Q: What surface of the target does the binder cover?

A: A largely helical patch, with an adjoining loop, on a PapB/FocB family fimbrial expression transcriptional regulator from Edwardsiella. The binder is a nanobody. All structures and binding effects here are model predictions, not experimental findings.

Q: The target sequence is: MNENRLSDRKHIDRFLYPGKVPIEHFEMLVELSGIRSKRVIMALERYLVGGEKRKTLCETNAVSLSYFSVKLKQLHNCSVLVMKLCPYYDFSLAKNKNDK

The starting nanobody is: QVQLVETGGGLVQTGGSLRLSCKASGRTSSLRNMGWFRQAPGKERDFVAKILIRVALKTYADSVKGRFTISRDNASNMVYLLMNNLKPEDTAVYYCAATDELGIDWPLQEGWDYWGQGTQVTVSS

Co-folded model of the target and the binder:
């Protein structure tokens, strides 16, 4: 309800929606990003994979909201970059019908 | 609780090949990474290779790139280290390691929760 007023102002590309990120996807993003803090990684997993609320998981994992936000943006930037790289590797997704 | 058991160590001549195996047993479903370290006499344990289990993403120490291959058999919870073109400096006790953590600082052993007892690899000149 009230989340709409504050968090929605950003409207960033939302490929990493809370609770909607498959665990395989998350694990690869963490590996790619170079994030190493155990606490923030657990918080990011509970947020992106598990769908838990940002405030609750930061309190539970002893991670500040600002540090969490920095690392979440880091994962988002990795995801955006991967999308921009896709045309260079998207050979199998081109749906080539070999009868052409 | 996870137990790791290495096999496949032995004596081999320079230029030879050897394949190490690591079987994980116990509560293995939570594991995220498995890998190999080695310890030469009088030295610290050094990272060799790791695999991010779910997606089979492999990472190697520079000293073994192109010579060693890590792989995993999902059905048997086995991780392998195929070692080709072995050199005397590869002589060490090789340890299997595993963790349920992501984002580990892979050169450092502190991020790894479970360890095998090791298997000796000796490369003769």
């Amino acid at each position: 309800m009230n989340e709409n007023r504050l968090s929605d102002r950003k409207h960033i590309d939302r490929f990493l929606y809370p609770g909607k990120v498959p665990i395989e996807h998350f694990e690869m993003l963490v590996e790619l990003s170079g994030i190493r803090s155990k606490r923030v990684i657990m918080a990011l997993e509970r947020y992106l994979v598990g769908g838990e609320k940002r405030k609750t998981l930061c309190e539970t994992n002893a991670v500040s909201l600002s540090y969490f936000s920095v690392k979440l943006k880091q994962l988002h930037n990795c995801s955006v970059l991967v999308m921009k790289l896709c045309p260079y590797y998207d050979f199998s997704l081109a749906k080539n019908k070999n009868d052409k | 609780q996870v137990q790791l058991v290495e096999t496949g160590g032995g004596l081999v001549q320079t230029g030879g090949s050897l394949r190490l195996s690591c079987k994980a047993s116990g509560r293995t479903s939570s594991l995220r990474n498995m890998g190999w370290f080695r310890q030469a006499p009088g030295k610290e344990r050094d990272f060799v290779a790791k695999i991010l289990i779910r997606v089979a993403l492999k990472t190697y120490a520079d000293s073994v790139k192109g010579r060693f291959t890590i792989s995993r058999d999902n059905a048997s919870n086995m991780v392998y280290l195929l070692m080709n073109n072995l050199k005397p400096e590869d002589t060490a006790v090789y340890y299997c390691a595993a963790t349920d953590e992501l984002g580990i600082d892979w050169p450092l052993q502190e991020g790894w929760d479970y360890w095998g007892q090791g298997t000796q690899v000796t490369v003769s000149s």

How are residues numbered?

A: Sequentially along each chain, without an antibody numbering scheme. Swaps are always in the nanobody, and the residues they contact are the target's. Each variant is built on the best design so far, called the reference.

Q: In CDR3, E101 packs against the target's K38 and forms a salt bridge with it. Which direction does binding move with E101N?

A: Upward, in the prediction, and this variant becomes the reference. N101 still rests against K38 without the salt bridge. That charge pair seems dispensable, though the contacts don't explain the gain.

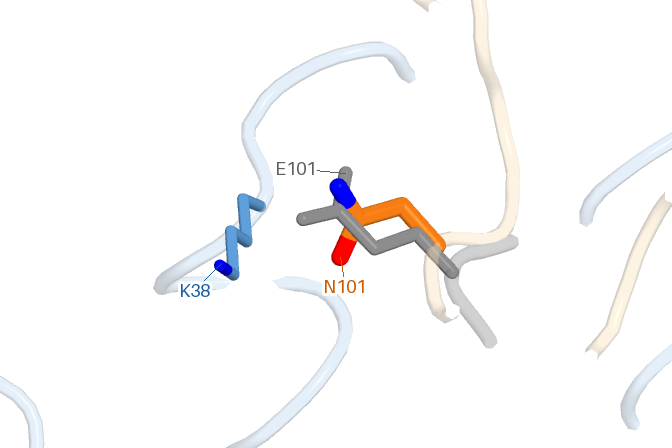
E101N beside the target's K38, with the old side chain gray, the new one orange and target residues blue. Here and below, any dashes link polar atoms that lie close in one sampled model; the text counts only contacts that most of the models share.

Q: R32 in CDR1 forms salt bridges with E27 and E45, and the backbone of G103 in CDR3 hydrogen-bonds to R36. Following R32M and G103T, how does the binder compare with the reference?

A: It is predicted to bind far worse, with no reliable placement on the target. Methionine cannot pair with glutamates, and threonine may crowd the glycine's spot. Either could be responsible.

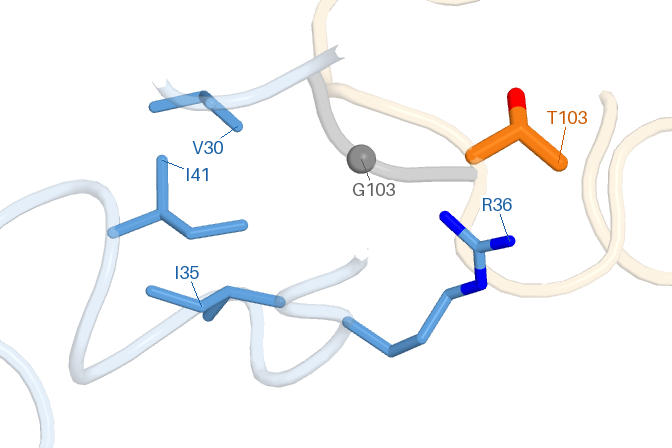
G103T overlaid on the earlier pose, near the target's V30, I35, R36 and I41.

Q: L52 in CDR2 lies against E27 and E31, and L102 in CDR3 against F26, E27 and I41. If the L52N, L102Y variant were built, would it beat the reference?

A: Probably not; it is expected to fall far short, and its position is uncertain. Asparagine offers less nonpolar surface, while tyrosine may be too bulky for the leucine's niche.

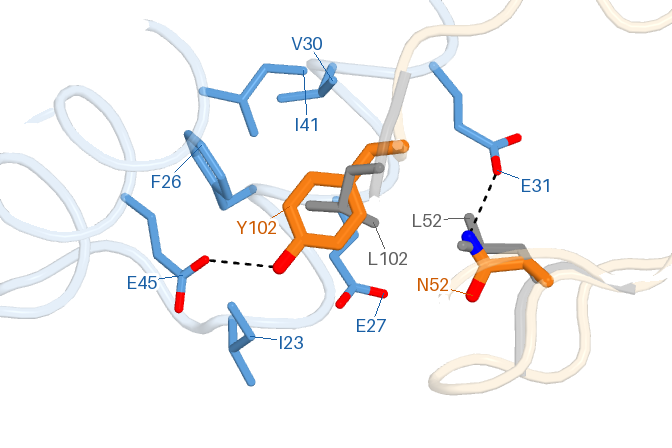
L52N and L102Y with the target's F26, E27, E31 and I41.

Q: K50 in CDR2 forms a salt bridge with E31, and G103 has its backbone bond to R36. Is the K50H, G103H variant worth pursuing?

A: No, its computed binding is much worse, and no convincing complex emerges. Histidine is shorter than lysine and mostly neutral, so it probably pairs poorly with E31. At 103, its ring may not fit.

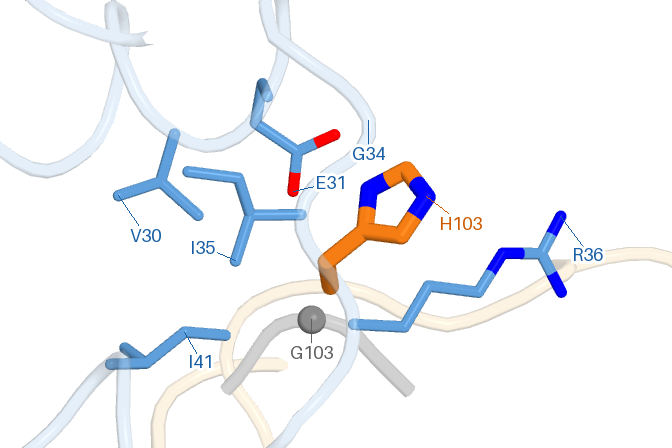
G103H among the target's V30, I35, R36 and I41.

Q: Like G103, I104 hydrogen-bonds to R36 through its backbone. Should the combination of G103Q and I104Q be avoided?

A: Yes, predicted binding drops sharply. Q103 lies against K38, Q104 touches G34 and hydrogen-bonds to the backbone of V30, and the nanobody's D105 gains a salt bridge with R36. The loop apparently rearranges, and its new contacts may not compensate for the original backbone bonds.

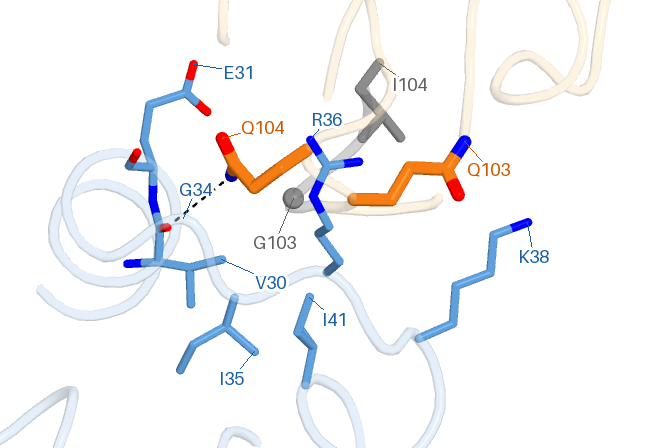
G103Q and I104Q with the target's V30, G34, R36 and K38.

Q: V55 in CDR2 sits against E24 and M28, and I104 has that backbone bond to R36. How do V55L and I104D affect affinity?

A: Predicted affinity decreases greatly, leaving no trustworthy pose. Leucine may overfill the valine's space, or aspartate may unsettle CDR3. An acid near the target's arginine evidently doesn't guarantee a gain.

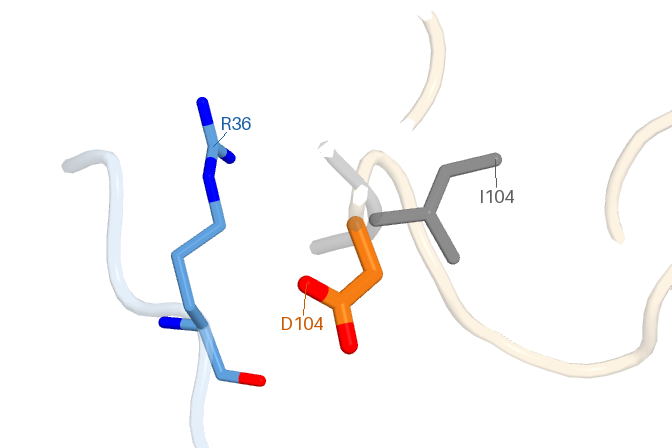
I104D overlaid on the earlier pose, beside the target's R36.

Q: R54 in CDR2 runs along I23, E24 and E27, forming a salt bridge with E27. Which way does binding move with R54D?

A: Steeply downward in the model, with no dependable placement. This lone swap replaces a long positive side chain with a short negative one beside the target's glutamates, probably losing packing and turning attraction into repulsion.

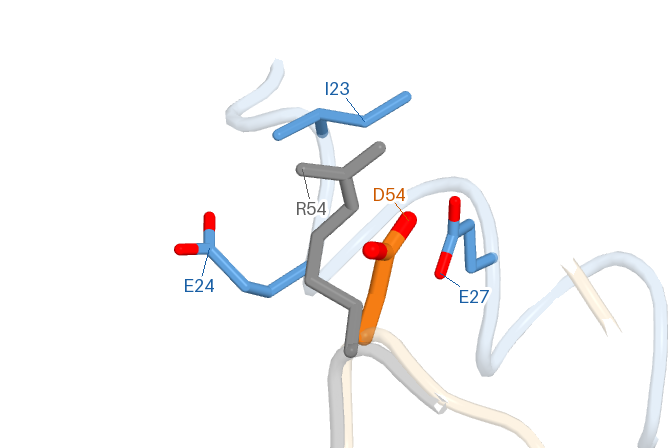
R54D overlaid on the earlier pose, with the target's I23, E24 and E27.

Q: L102 nestles against F26, E27 and I41, next to G103 and its bond to R36. After L102D and G103F, how does the binder compare?

A: It is expected to bind far worse than the reference, and its docking is unresolved. Aspartate brings a charge to a largely oily spot beside E27, and phenylalanine demands much more room than glycine. Both are plausible causes.

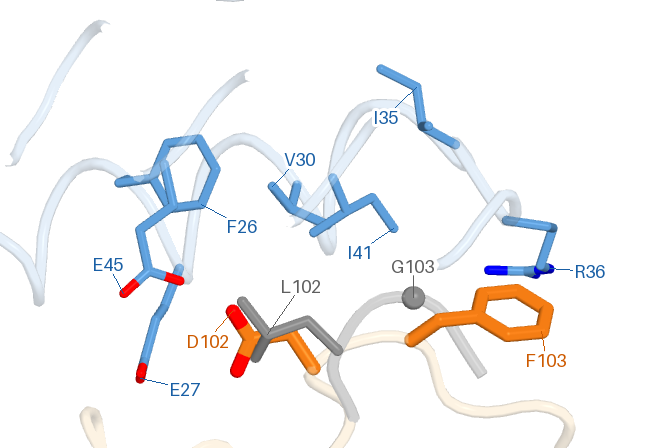
L102D and G103F overlaid on the earlier pose, near the target's F26, E27, R36 and I41.

Q: The nanobody's M34 in CDR1 and K58 in CDR2 make no lasting contact with the target. Would a variant with M34A and K58P beat the reference?

A: Most likely, yes; it is predicted to bind better and becomes the reference. Neither new residue makes steady contact, and G103 loses its backbone bond to R36. The contacts don't explain the gain, which might come from how the loops are supported.

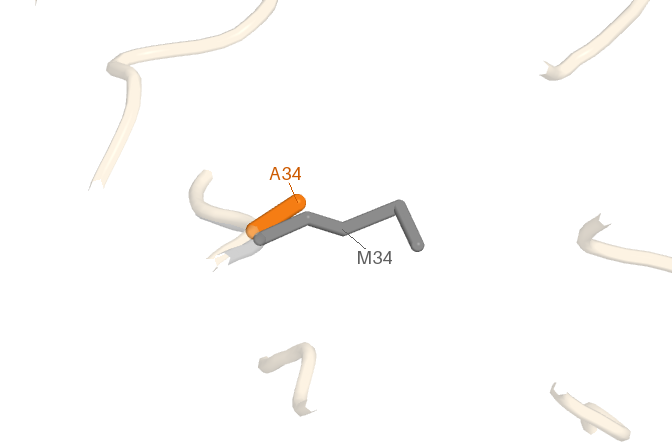
M34A, with no target residue close enough to be drawn.

Q: S30 in CDR1 and D100 in CDR3 also lack steady contacts. Is the S30G, D100E variant worth pursuing?

A: Not for binding, which is predicted to be about the same, so the reference stays. Neither replacement engages the target, which may be why the pair is tolerated.

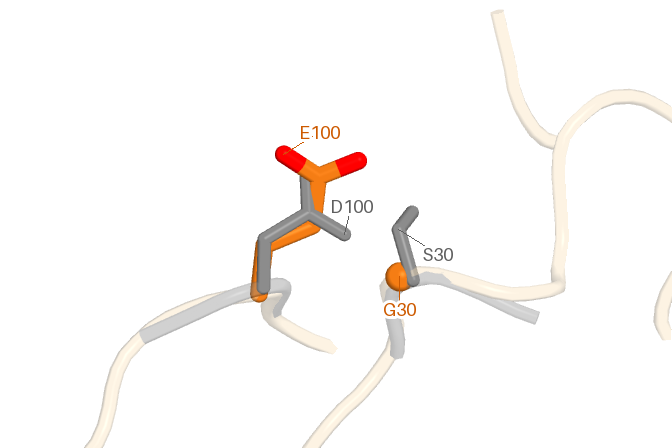
S30G and D100E, with no target residue within drawing range.

Q: A56 in CDR2 has no regular partner, while G103 now just brushes V30, I35, R36 and I41. Should A56P with G103R be avoided?

A: Yes, modelled binding collapses, and no clear pose remains. Arginine adds bulk and positive charge near the target's R36, while proline could distort CDR2.

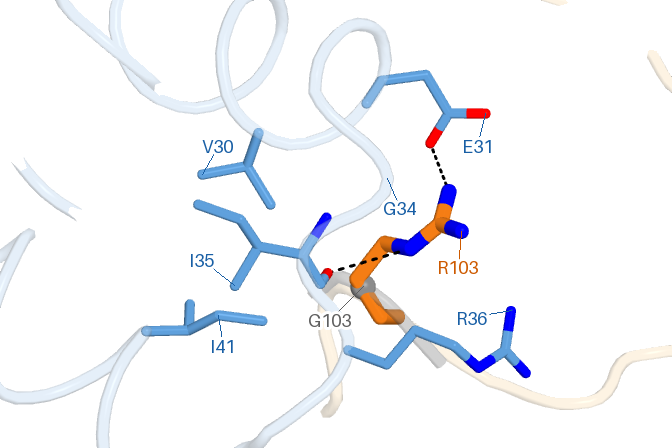
G103R near the target's V30, I35, R36 and I41.

Q: G103 grazes those same residues, and I104 only skims R36. What do G103W and I104L do to affinity?

A: Computed affinity decreases greatly. W103 packs against R36 and I41 and hydrogen-bonds to the backbone of R36, L104 has no steady contact, and L102 gains V30. In CDR2, however, L52 loses E31 and V55 loses E24. Accommodating the large ring may shift the whole binder.

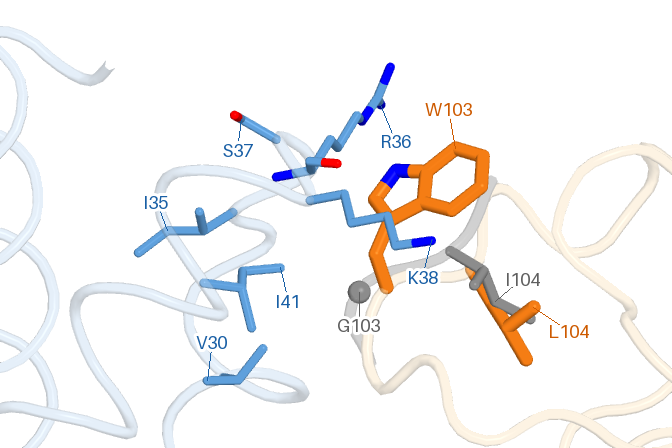
G103W and I104L with the target's V30, R36 and I41.

Q: D105 lightly touches R36, and G103 has its glancing contacts with V30, I35, R36 and I41. Where does binding go with G103T and D105Y?

A: Far downward, by prediction, without a credible pose. Even threonine may be too large at 103, though tyrosine also removes a negative charge near R36.

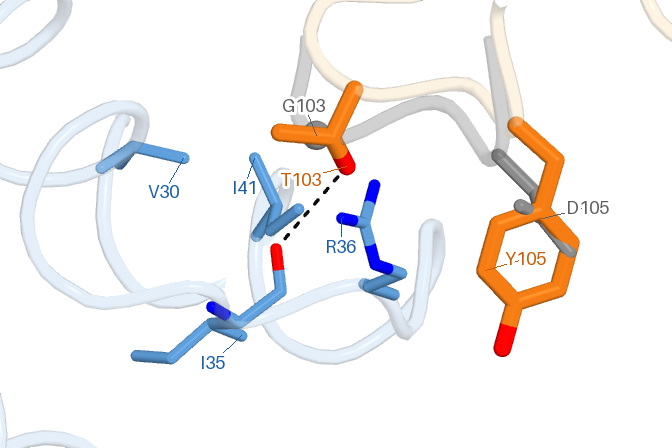
G103T and D105Y with the target's V30, I35, R36 and I41.

Q: K50 pairs with E31, and L52 rests on E27 and E31. Following K50L and L52K, how does the binder compare?

A: It is predicted to bind much worse than the reference and cannot be placed with confidence. The overall charge is unchanged, so the exact positions of the lysine and leucine probably matter.

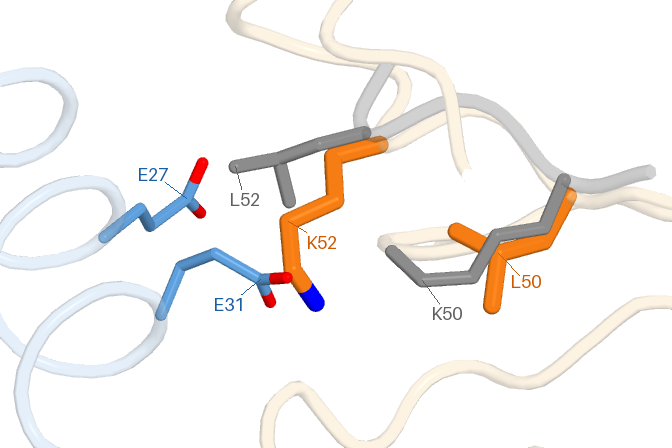
K50L and L52K facing the target's E27 and E31.

Q: I104 and W106 in CDR3 each graze R36. Would a variant with I104V and W106P beat the reference?

A: Most likely, yes; predicted binding improves, making it the new reference. V104 forms a backbone hydrogen bond to R36, while P106 still only grazes it. D100 gains a salt bridge with K38, and L52 loses E31. Smaller side chains and proline's stiffness may settle CDR3, but neither swap can be credited alone.

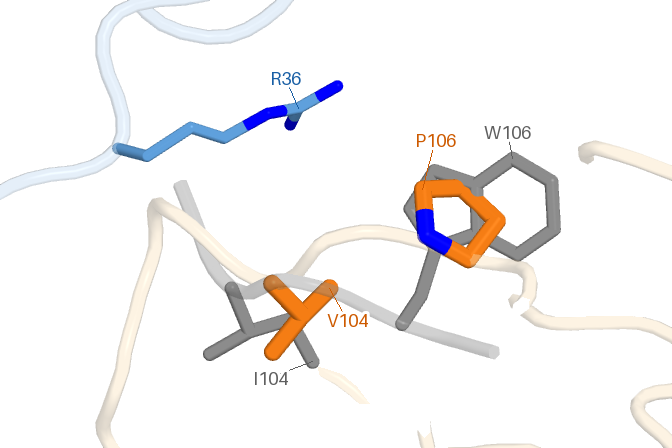
I104V and W106P beside the target's R36.

Q: R32 bridges E27 and E45, and L102 contacts F26, E27 and I41. Is the R32K, L102I variant worth pursuing?

A: No, it is expected to bind worse. K32 keeps E27 but loses E45. I102 retains the leucine's partners and adds V30, and N101 gains a hydrogen bond to the backbone of R36. Arginine's broad charged tip may span the glutamates better than lysine's, though isoleucine could share the blame.

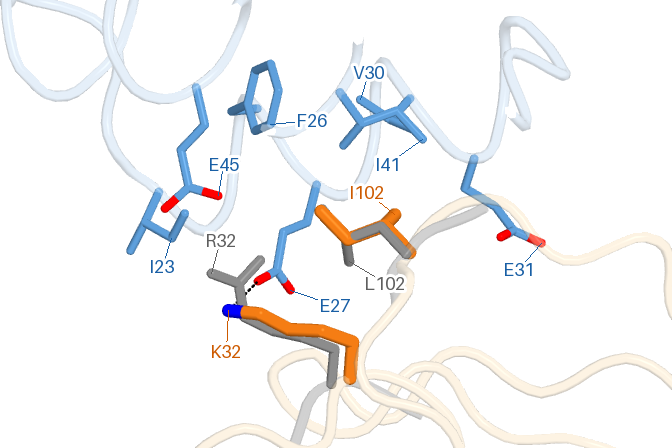
R32K and L102I with the target's F26, E27, V30, I41 and E45.

Q: With R32 paired to E27 and E45, should R32M by itself be avoided?

A: Yes, predicted binding plunges, and the pose becomes unreliable. Methionine is long but uncharged, so this isolated swap suggests that the salt bridges are central.

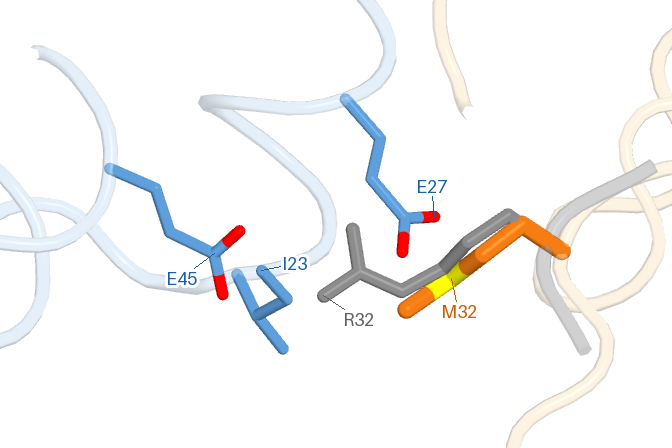
R32M near the target's I23, E27 and E45.

Q: N101 leans on K38, and G103 brushes I35, R36 and I41. What is the effect of N101D and G103Y on affinity?

A: Modelled affinity decreases sharply. D101 forms a salt bridge with K38, Y103 packs against R36, and L102 gains V30. But D100 loses its bridge to K38, K50 loses E31 and L52 loses E27. The ring may push CDR2 out of place, while D101 may simply take over the partner of D100.

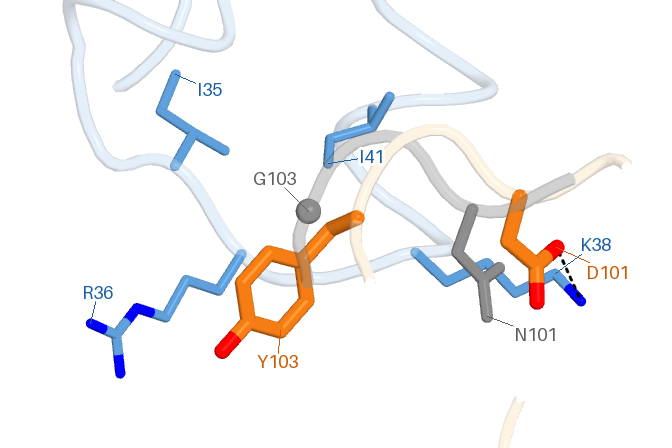
N101D and G103Y with the target's I35, R36, K38 and I41.

Q: Which design is best overall?

A: The one carrying E101N, M34A, K58P, I104V and W106P. It has a confidently modelled interface and is predicted to bind far better than the start.

Its sequence is: QVQLVETGGGLVQTGGSLRLSCKASGRTSSLRNAGWFRQAPGKERDFVAKILIRVALPTYADSVKGRFTISRDNASNMVYLLMNNLKPEDTAVYYCAATDNLGVDPPLQEGWDYWGQGTQVTVSS

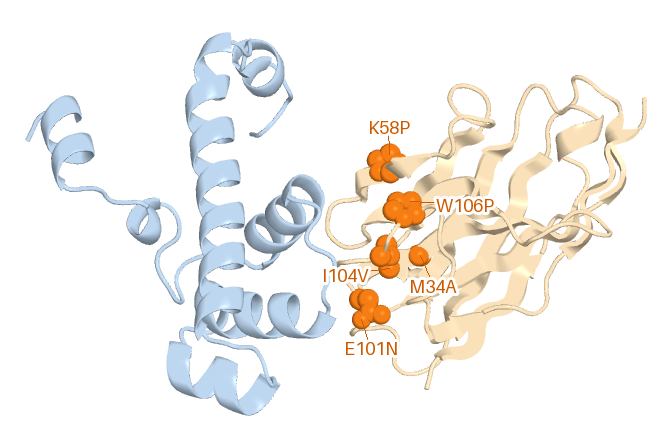
The final complex, with the target pale blue, the binder pale orange and side chains that differ from the start as orange spheres.

Q: What does this target want from a binder?

A: The predictions favor positive side chains facing its glutamates. Single swaps support the nanobody's R32, against E27 and E45, and R54, against E27. Paired swaps suggest keeping K50 for E31, along with moderately sized nonpolar residues: L52 on E27, V55 on E24 and M28, and L102 on F26 and I41.

Near the target's R36 and K38, they favor a CDR3 with D100 pairing with K38, neutral asparagine at 101, glycine at 103, and V104 offering its backbone to R36, with P106 nearby. Every replacement of G103 fares far worse, although each comes with another swap. The predictions argue against removing or reversing the positive charges, adding bulk at 103, and gaining CDR3 contacts at the expense of those in CDR2.